# Binder design against a viral head-tail joining protein

A phenylalanine on a loop stood out at this site, an aromatic ring flanked by strands on one side and hydrophobic helix surfaces on the other. It belonged to a head-tail joining protein from a viral metagenome, and the sequence used may be a single domain of that protein.

Target sequence: MSEPAVLELELPLERFNMVAAGLQFVIGRPDTEEWLYLLWDKHFDEVLCRCGDMTARVKCVRVFYDDHIKLNKWRIELGKVIATENWGEANPVDIILESTVLG

Starting binder, an 81-residue helical miniprotein: GPLFDGLSEKQKKVFLLILDQIKENEEMLSPESPANQEAIRNIAKIIAKYGLAKEFIEYVKNDEPDSISQEVIKVLEKLEQ

Backbone model:
């Protein structure tokens, strides 16, 4: 079997928790030369998200450039959470609520 | 609001978390993109787990429901059967 193509992303804690809990649809990235180099005309099977020692491996539905939005025009569309590491010891909702500043 | 007067503080926090996440996902989702069905199911399961289904459905149907919220309601209605 061929190895999956994996996109690696670092995420801040709040965004990581939403991804790991399976609640995030899309991750946006800016229109920079670095992201163009990483994403242009590429195919990925999975996204490996990191926050410190925690990881979340997620299906990658597609990566594309969206001209219709002003910021973070690169879109990384997510599917099912395949696996997590060092995350999920507690209830996902409690993890999110404890890490989120709510108004 | 009066819709949420009967909810516990935990339920209110969960409800706001769900609404904020749906709004963020809707704003980030492109018109051509399919919604993440796994995330929709996960959102619906959280709503049901915390006893928020009735409140969520009523809130969404009040005004101009977005496509993600409509998908969540479809899942909630199946769970209610």
């Amino acid at each position: 079997m061929s190895e999956p193509a994996v996109l690696e992303l670092e995420l801040p804690l709040e965004r990581f928790n939403m991804v790991a809990a399976g609640l995030q649809f899309v991750i946006g990235r800016p229109d920079t030369e670095e992201w163009l180099y990483l994403l242009w005309d590429k195919h990925f099977d999975e996204v490996l998200c990191r926050c410190g020692d925690m990881t979340a491996r997620v299906k990658c539905v597609r990566v594309f450039y969206d001209d219709h939005i002003k910021l973070n025009k690169w879109r990384i569309e997510l599917g099912k959470v395949i696996a997590t590491e060092n995350w999920g010891e507690a209830n996902p909702v409690d993890i999110i609520l404890e890490s989120t500043v709510l108004g | 609001g009066p819709l949420f007067d009967g909810l516990s503080e935990k339920q209110k926090k969960v409800f706001l978390l769900i609404l904020d996440q749906i709004k963020e996902n809707e704003e980030m989702l492109s018109p051509e993109s399919p919604a993440n069905q796994e995330a929709i199911r996960n959102i619906a399961k959280i709503i049901a787990k915390y006893g928020l289904a009735k409140e969520f459905i009523e809130y969404v149907k009040n005004d101009e429901p977005d496509s993600i919220s409509q998908e969540v309601i479809k899942v909630l209605e199946k769970l209610e059967q």

Every structure and binding outcome here was computed, and none was measured. A script chose the edits, and each mutant was built on the current lead and compared with it. Edits, always in the binder, are spelled out, while three-letter names belong to the target unless marked as the binder's.

At the start, the binder's first helix ran past Leu97, Met18 and Arg15. The following loop lay against the target's strands, and the second helix touched Phe25, Leu23 and Val93.

## The strands and the loop around Phe25

The first mutant changed methionine 28 to tyrosine, serine 33 to asparagine and alanine 39 to histidine. The methionine had rested on Val26 and Ile27, its backbone bonded to Arg75; the serine had hydrogen-bonded to Arg62 and Glu77; the alanine had touched Leu23 and Phe25. Binding dropped sharply, per the model. The tyrosine lay on Ile69 instead, the asparagine kept only Glu77, and the histidine reached Gly22 and Leu78. Binder Asn25 lost its bonds to the target backbone, suggesting that the larger side chains disturbed the fit.

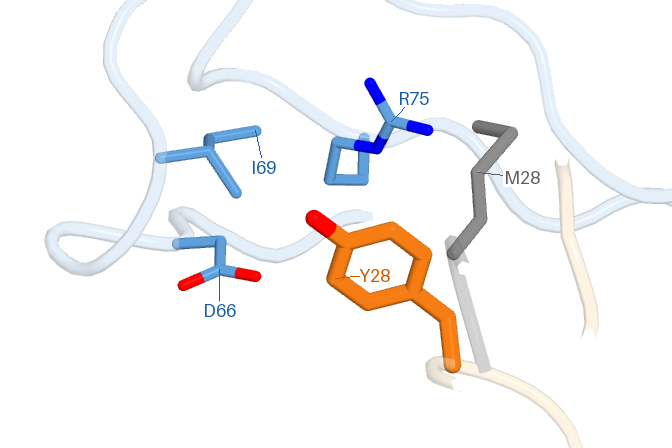
Methionine 28 to tyrosine near Asp66, Ile69 and Arg75, with the old binder laid onto the new pose; in close-ups, old side chains are gray, new ones orange and target residues blue. These views use one predicted model apiece and draw its polar contacts as dashes; the description keeps to bonds found in a majority of the models.

The next changed methionine 28 to valine, serine 33 to lysine and asparagine 36 to valine. That asparagine had touched Phe25 and Gly79 and bonded to the Leu78 backbone. Engineered into the current lead, these edits greatly loosened predicted binding, and no reliable pose emerged. Valine cannot make a side-chain hydrogen bond, and lysine may have been repelled by Arg62.

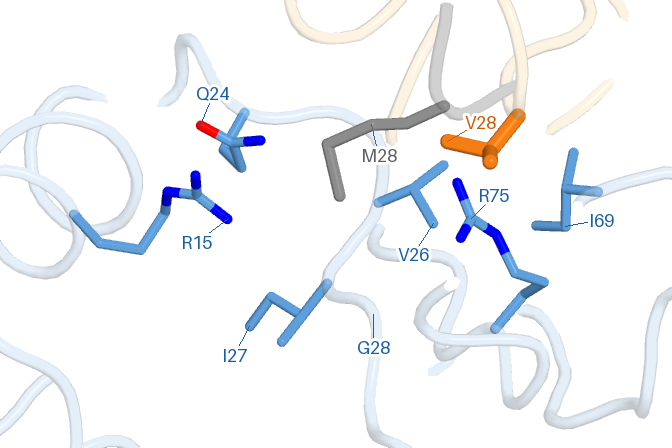
Methionine 28 to valine, laid onto the earlier pose, near Val26, Ile27 and Arg75.

Valine 14 to isoleucine, asparagine 36 to glutamine and glutamate 38 to leucine followed. The valine had grazed Val93 and Leu97, the asparagine had held the Leu78 backbone, and the glutamate had leaned on Lys80. The computed verdict was a large loss in affinity, with the binder's placement uncertain. Glutamine keeps the amide but extends it, perhaps too far for that backbone bond.

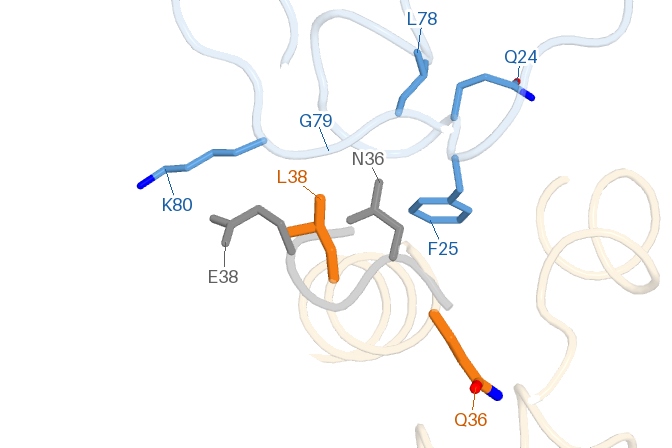
Glutamate 38 to leucine and asparagine 36 to glutamine beside Phe25, Leu78 and Lys80.

Another mutant tried valine 14 to methionine at the same marginal contact, glutamate 24 to tyrosine at a salt bridge with Arg15, and asparagine 42 to tyrosine at a bond to the Gly22 backbone. Modelled binding fell steeply, leaving no dependable pose. Trading well-matched polar groups for bulky rings was a plausible cause.

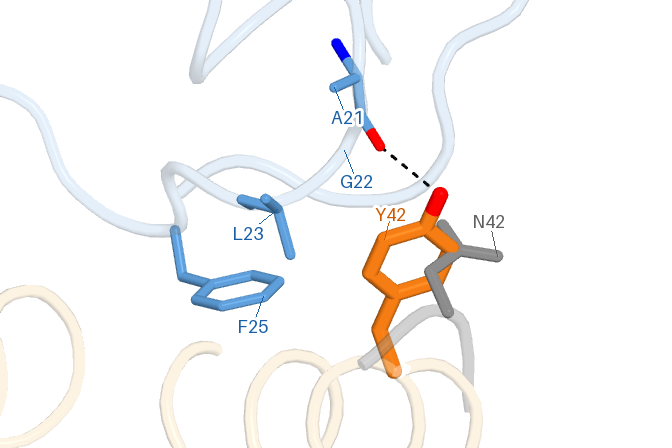
Asparagine 42 to tyrosine near Ala21, Gly22, Leu23 and Phe25.

Alanine 35 to arginine, asparagine 36 to aspartate and alanine 39 to lysine all replaced residues touching Phe25. Together they loosened predicted binding severely, and the complex could not be placed with confidence. Charges beside the ring would probably be costly to bury, and aspartate cannot donate a hydrogen bond as asparagine does.

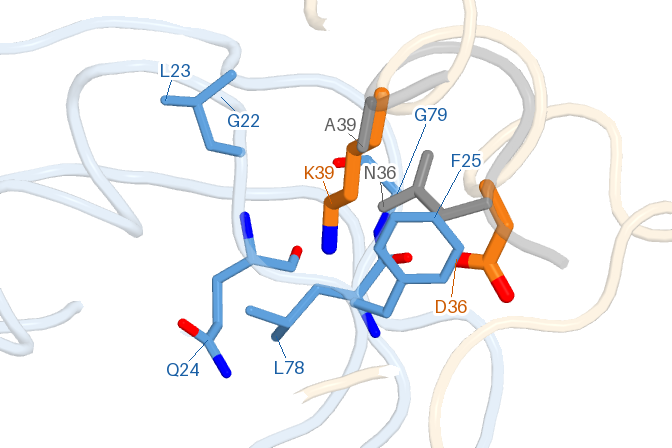
Alanine 39 to lysine and asparagine 36 to aspartate, laid onto the earlier pose, near Leu23, Phe25 and Leu78.

## Behind the binding face

Leucine 19 to valine, isoleucine 47 to leucine and tyrosine 59 to histidine altered residues with no lasting target contact. The prediction read as a gain in affinity, and this mutant became the current lead. The new residues also stayed off the target. However, binder Asn25 gained packing and a backbone bond with Val26 while losing its bond to Leu23, and binder Leu29 reached Glu77. Binder Lys13 and Gln21 lost some packing. Altered packing within the binder may have reseated it, though the contacts did not show which edit mattered.

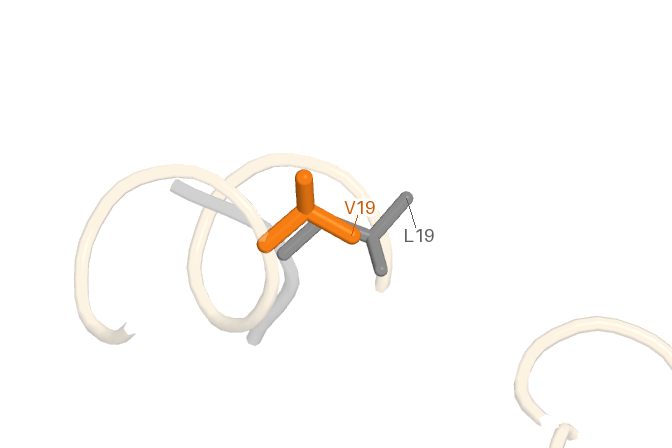
Leucine 19 to valine, with no target residue close enough to be drawn.

## The target's helices and the edges of the site

The following mutant carried lysine 13 to isoleucine, serine 33 to asparagine and asparagine 42 to arginine. The lysine now only brushed Leu97 and Val101, the serine bonded to Arg62 and Glu77, and the asparagine held the Gly22 backbone. Binding dropped heavily, per the model, with no trustworthy pose. Arginine may have been too long for the space beside Gly22.

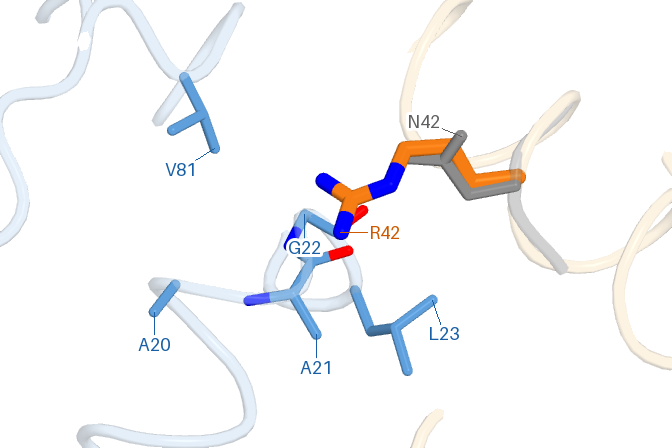
Asparagine 42 to arginine, laid onto the earlier pose, near Ala21, Gly22 and Val81.

Next came methionine 28 to isoleucine, glutamate 38 to phenylalanine and tyrosine 50 to histidine. The old residues had touched, respectively, Val26 and Arg75, Lys80 and the Val81 backbone, and Val93. Built into the current lead, the edits loosened computed binding considerably. The isoleucine and histidine scarcely reached their partners, and the phenylalanine kept Lys80 but could not bond to Val81. Binder Asn25 lost its hydrogen bonds to Gln24, Phe25 and Val26, so the damage apparently spread beyond the edited positions.

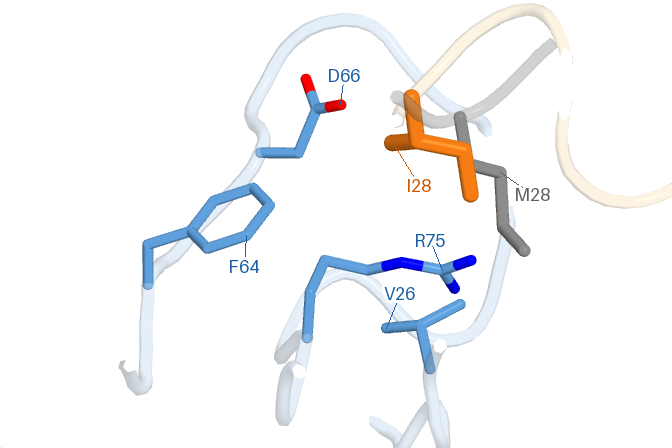
Methionine 28 to isoleucine near Val26, Phe64 and Arg75, with the old binder laid onto the new pose.

Lysine 13 to alanine, at the edge of Leu97, accompanied isoleucine 43 to methionine, on Phe25, and isoleucine 46 to threonine, on Leu23 and Val93. A large loss in affinity was predicted, without a settled pose. A smaller, polar threonine probably covered that hydrophobic patch poorly, although the edits were not tested separately.

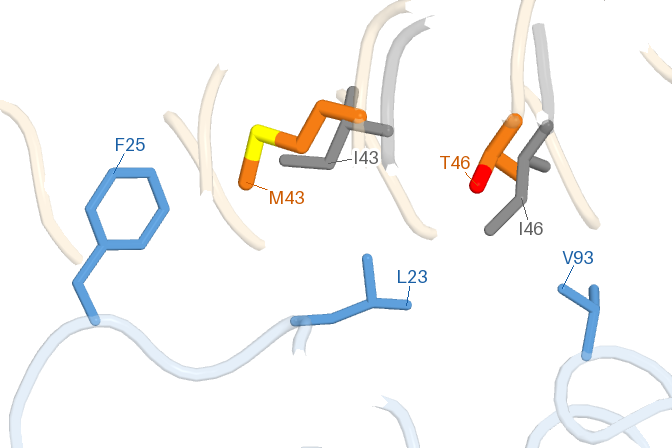
Isoleucine 46 to threonine and isoleucine 43 to methionine beside Leu23, Phe25 and Val93.

Another mutant tried glutamate 24 to aspartate, asparagine 36 to serine and isoleucine 68 to proline. The glutamate had paired with Arg15, the asparagine had bonded to the Leu78 and Gly79 backbone, and the isoleucine had touched Phe25. Modelled binding fell a long way, and no convincing pose remained. The shorter polar side chains may have fallen short of their partners, and proline could have distorted the binder's fourth helix.

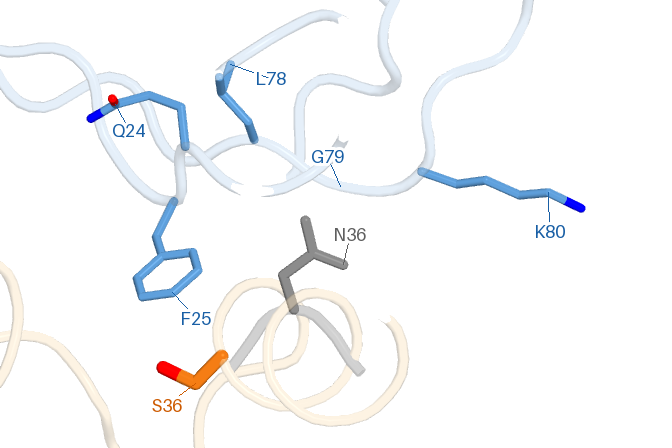
Asparagine 36 to serine near Phe25, Leu78 and Gly79.

Methionine 28 to lysine, isoleucine 40 to leucine and tyrosine 50 to phenylalanine replaced contacts with Val26 and Arg75, with Phe25, and with Val93, respectively. In the current lead they greatly weakened predicted binding and left the pose unresolved. A positive charge beside Arg75 was one suspect, though even the conservative edits could not be cleared.

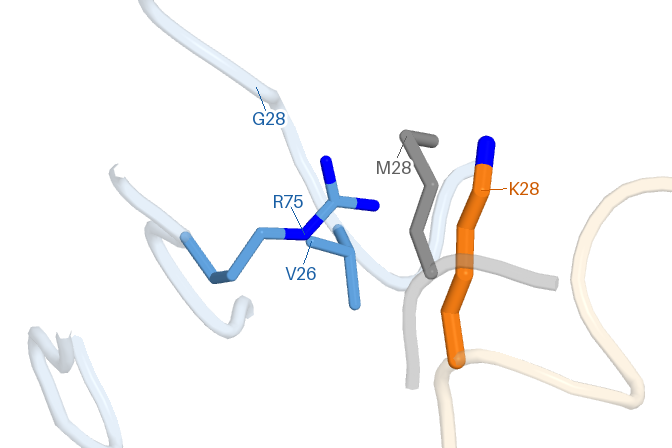
Methionine 28 to lysine near Val26, Gly28 and Arg75.

## The binder's first helix and loop

Glutamate 24 to asparagine, methionine 28 to histidine and leucine 29 to isoleucine changed the residues facing Arg15, Val26 and Glu77, respectively. The computed reading was a large loss in affinity. The salt bridge vanished, the histidine lay against Ile69 and Arg75 but left Val26, and the isoleucine turned to Phe25. Binder Ser30 lost Phe64 and binder Asn36 lost its Gly79 bond, suggesting a looser hold along the strands.

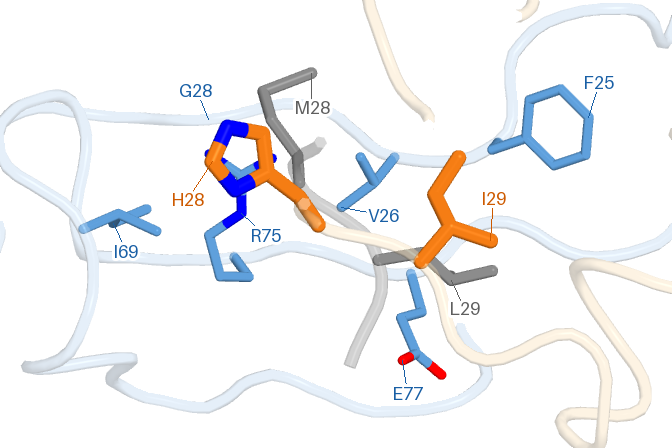
Methionine 28 to histidine and leucine 29 to isoleucine near Phe25, Val26, Arg75 and Glu77.

A further mutant tried lysine 13 to arginine, leucine 17 to isoleucine and leucine 29 to proline. The lysine had skimmed Leu97, the first leucine had packed against Met18 and Ile96, and the second against Glu77. Binding dropped steeply, per the model, and no pose was credible. Branching near the backbone at 17, or proline's constraint at 29, might have spoiled the fit.

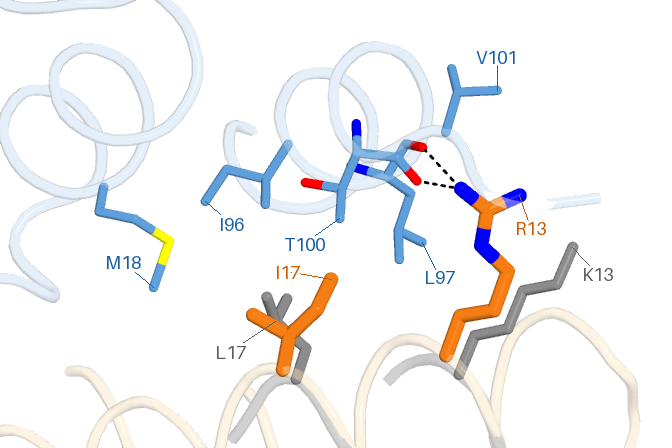
Leucine 17 to isoleucine and lysine 13 to arginine near Met18, Ile96 and Leu97.

Glutamine 21 to valine came with isoleucine 46 to phenylalanine and isoleucine 68 to asparagine. The glutamine had touched Met18 and bonded to Gln24 and the Leu23 backbone, while the isoleucines had covered Leu23 and Val93, and Phe25, respectively. These edits loosened predicted binding greatly and shifted the pose. The valine packed without hydrogen bonding, the phenylalanine extended to Leu97, the asparagine left Phe25, and binder Lys10 lost its salt bridge to Asp94. The added hydrophobic contact apparently did not repay those losses.

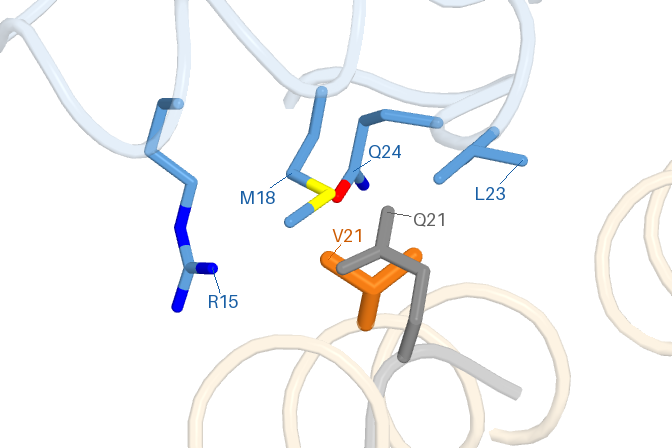
Glutamine 21 to valine near Met18, Leu23 and Gln24.

Lysine 13 to arginine returned, this time with alanine 35 to proline and glutamate 38 to glutamine. The lysine had hardly met Leu97, the alanine had no stable contact in the current lead, and the glutamate had touched Lys80 and bonded to the Val81 backbone. The prediction was a gain in affinity, and all three edits were carried forward. The arginine packed against Leu97 and bonded to its backbone, the proline met Phe25, and the glutamine kept the glutamate's contacts. Proline may also have steadied the loop, but no edit could be credited alone. Arginine's presence here suggested that the leucine edits had caused the earlier loss.

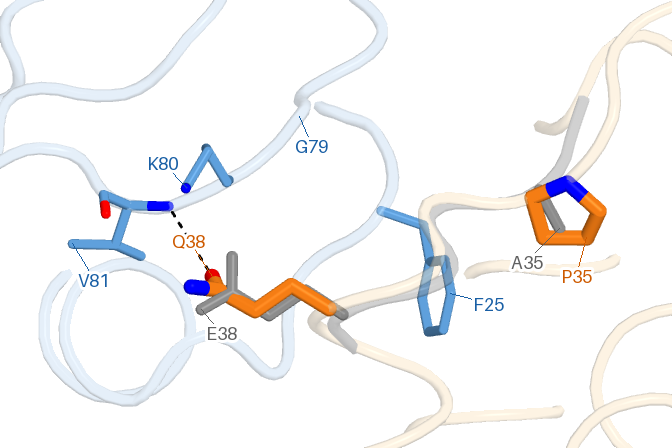
Glutamate 38 to glutamine and alanine 35 to proline near Phe25, Lys80 and Val81.

The next mutant tried leucine 17 to valine, methionine 28 to serine and serine 30 to arginine. The leucine had covered Met18 and Ile96, the methionine Val26, Ile27 and Arg75, and the serine Phe64, with its backbone bonded to Glu77. Modelled binding dropped. The valine touched Thr100 and Leu102 instead, and the new serine kept Val26 and bonded to Arg75 but lost Ile27. The arginine kept Phe64 but sat near Arg62. Thinner packing and charge repulsion probably both contributed.

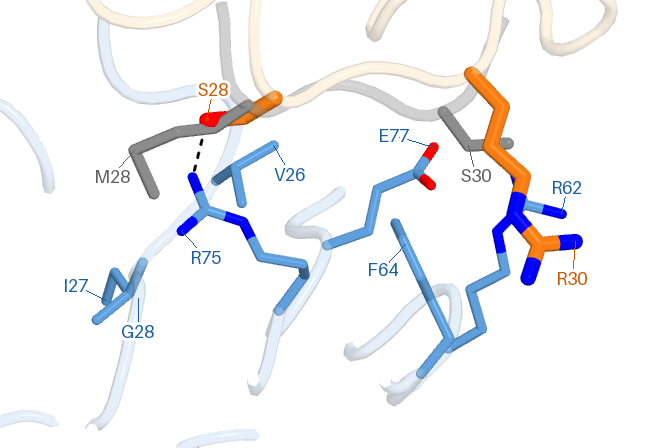
Methionine 28 to serine and serine 30 to arginine near Val26, Arg62, Phe64 and Arg75.

Glutamate 27 to lysine, serine 30 to alanine and glutamate 58 to lysine followed. The first had grazed Ile69 and Arg75, the second had met Phe64 and Glu77, and the third lay off the interface. The edits roughly preserved predicted binding, and the current lead stayed. The alanine kept Phe64 without the Glu77 bond, and neither lysine engaged the target appreciably, so the serine's hydroxyl and both negative charges seemed dispensable.

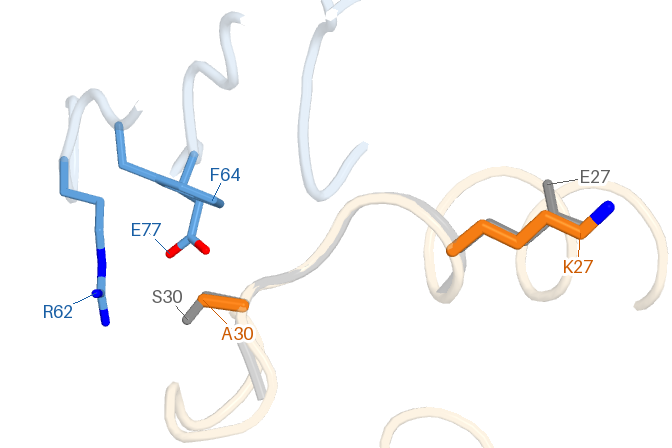
Serine 30 to alanine and glutamate 27 to lysine, shown with Arg62, Phe64 and Glu77.

Lysine 10 to serine, proline 35 to glutamine and glutamine 38 to arginine replaced the partners of Asp94, of Phe25, and of Lys80 and Val81, respectively. The computed verdict was a large loss in affinity, with no secure pose. Removing a salt bridge while placing a positive charge beside Lys80 was a likely explanation.

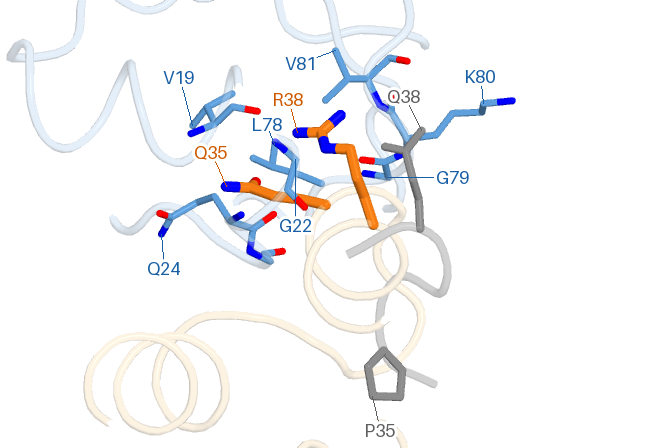
Glutamine 38 to arginine and proline 35 to glutamine, laid onto the earlier pose, near Phe25, Lys80 and Val81.

## What the site favored

The best design combined leucine 19 to valine, isoleucine 47 to leucine and tyrosine 59 to histidine with lysine 13 to arginine, alanine 35 to proline and glutamate 38 to glutamine. It was predicted to bind far better than the start, with a confidently modelled interface.

Final sequence: GPLFDGLSEKQKRVFLLIVDQIKENEEMLSPESPPNQQAIRNIAKILAKYGLAKEFIEHVKNDEPDSISQEVIKVLEKLEQ

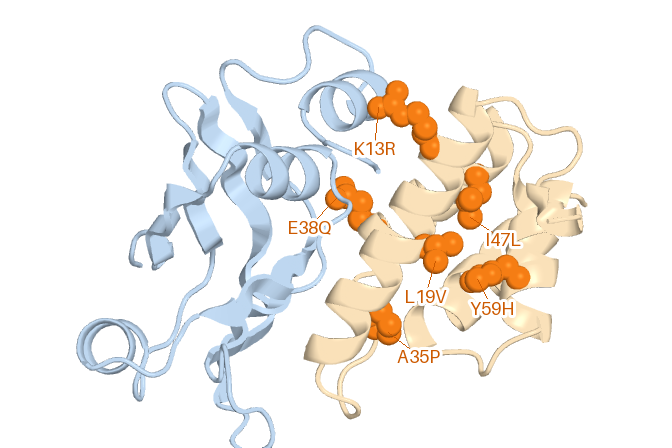
The whole final complex, with the target pale blue, the binder pale orange and side chains that differ from the start as orange spheres.

Because edits came in groups, the preferences at individual positions remained inferences. The predictions favored surrounding Phe25 with nonpolar side chains: binder Leu29, Pro35, Ala39, Ile40, Ile43 and Ile68. Binder Leu17, Ile46 and Tyr50 covered the patch formed by Met18, Leu23, Val93 and Ile96. Binder Met28, long and flexible, suited Val26 and Ile27, and every mutant that replaced it fared worse.

Around that center, the predictions favored neutral amides able to reach the target backbone: binder Gln21, Asn25, Asn36, Gln38 and Asn42. No replacement for binder Asn36 appeared in an improved mutant. At the rim, the favored arrangement paired binder Lys10 with Asp94, Glu24 with Arg15 and Arg13 with the Leu97 backbone, and kept position 30 small. The predictions argued against charges beside Phe25, positive side chains close against Arg62, Arg75 or Lys80, bulky residues against Gly22, and shortening the side chains that made salt bridges or backbone bonds.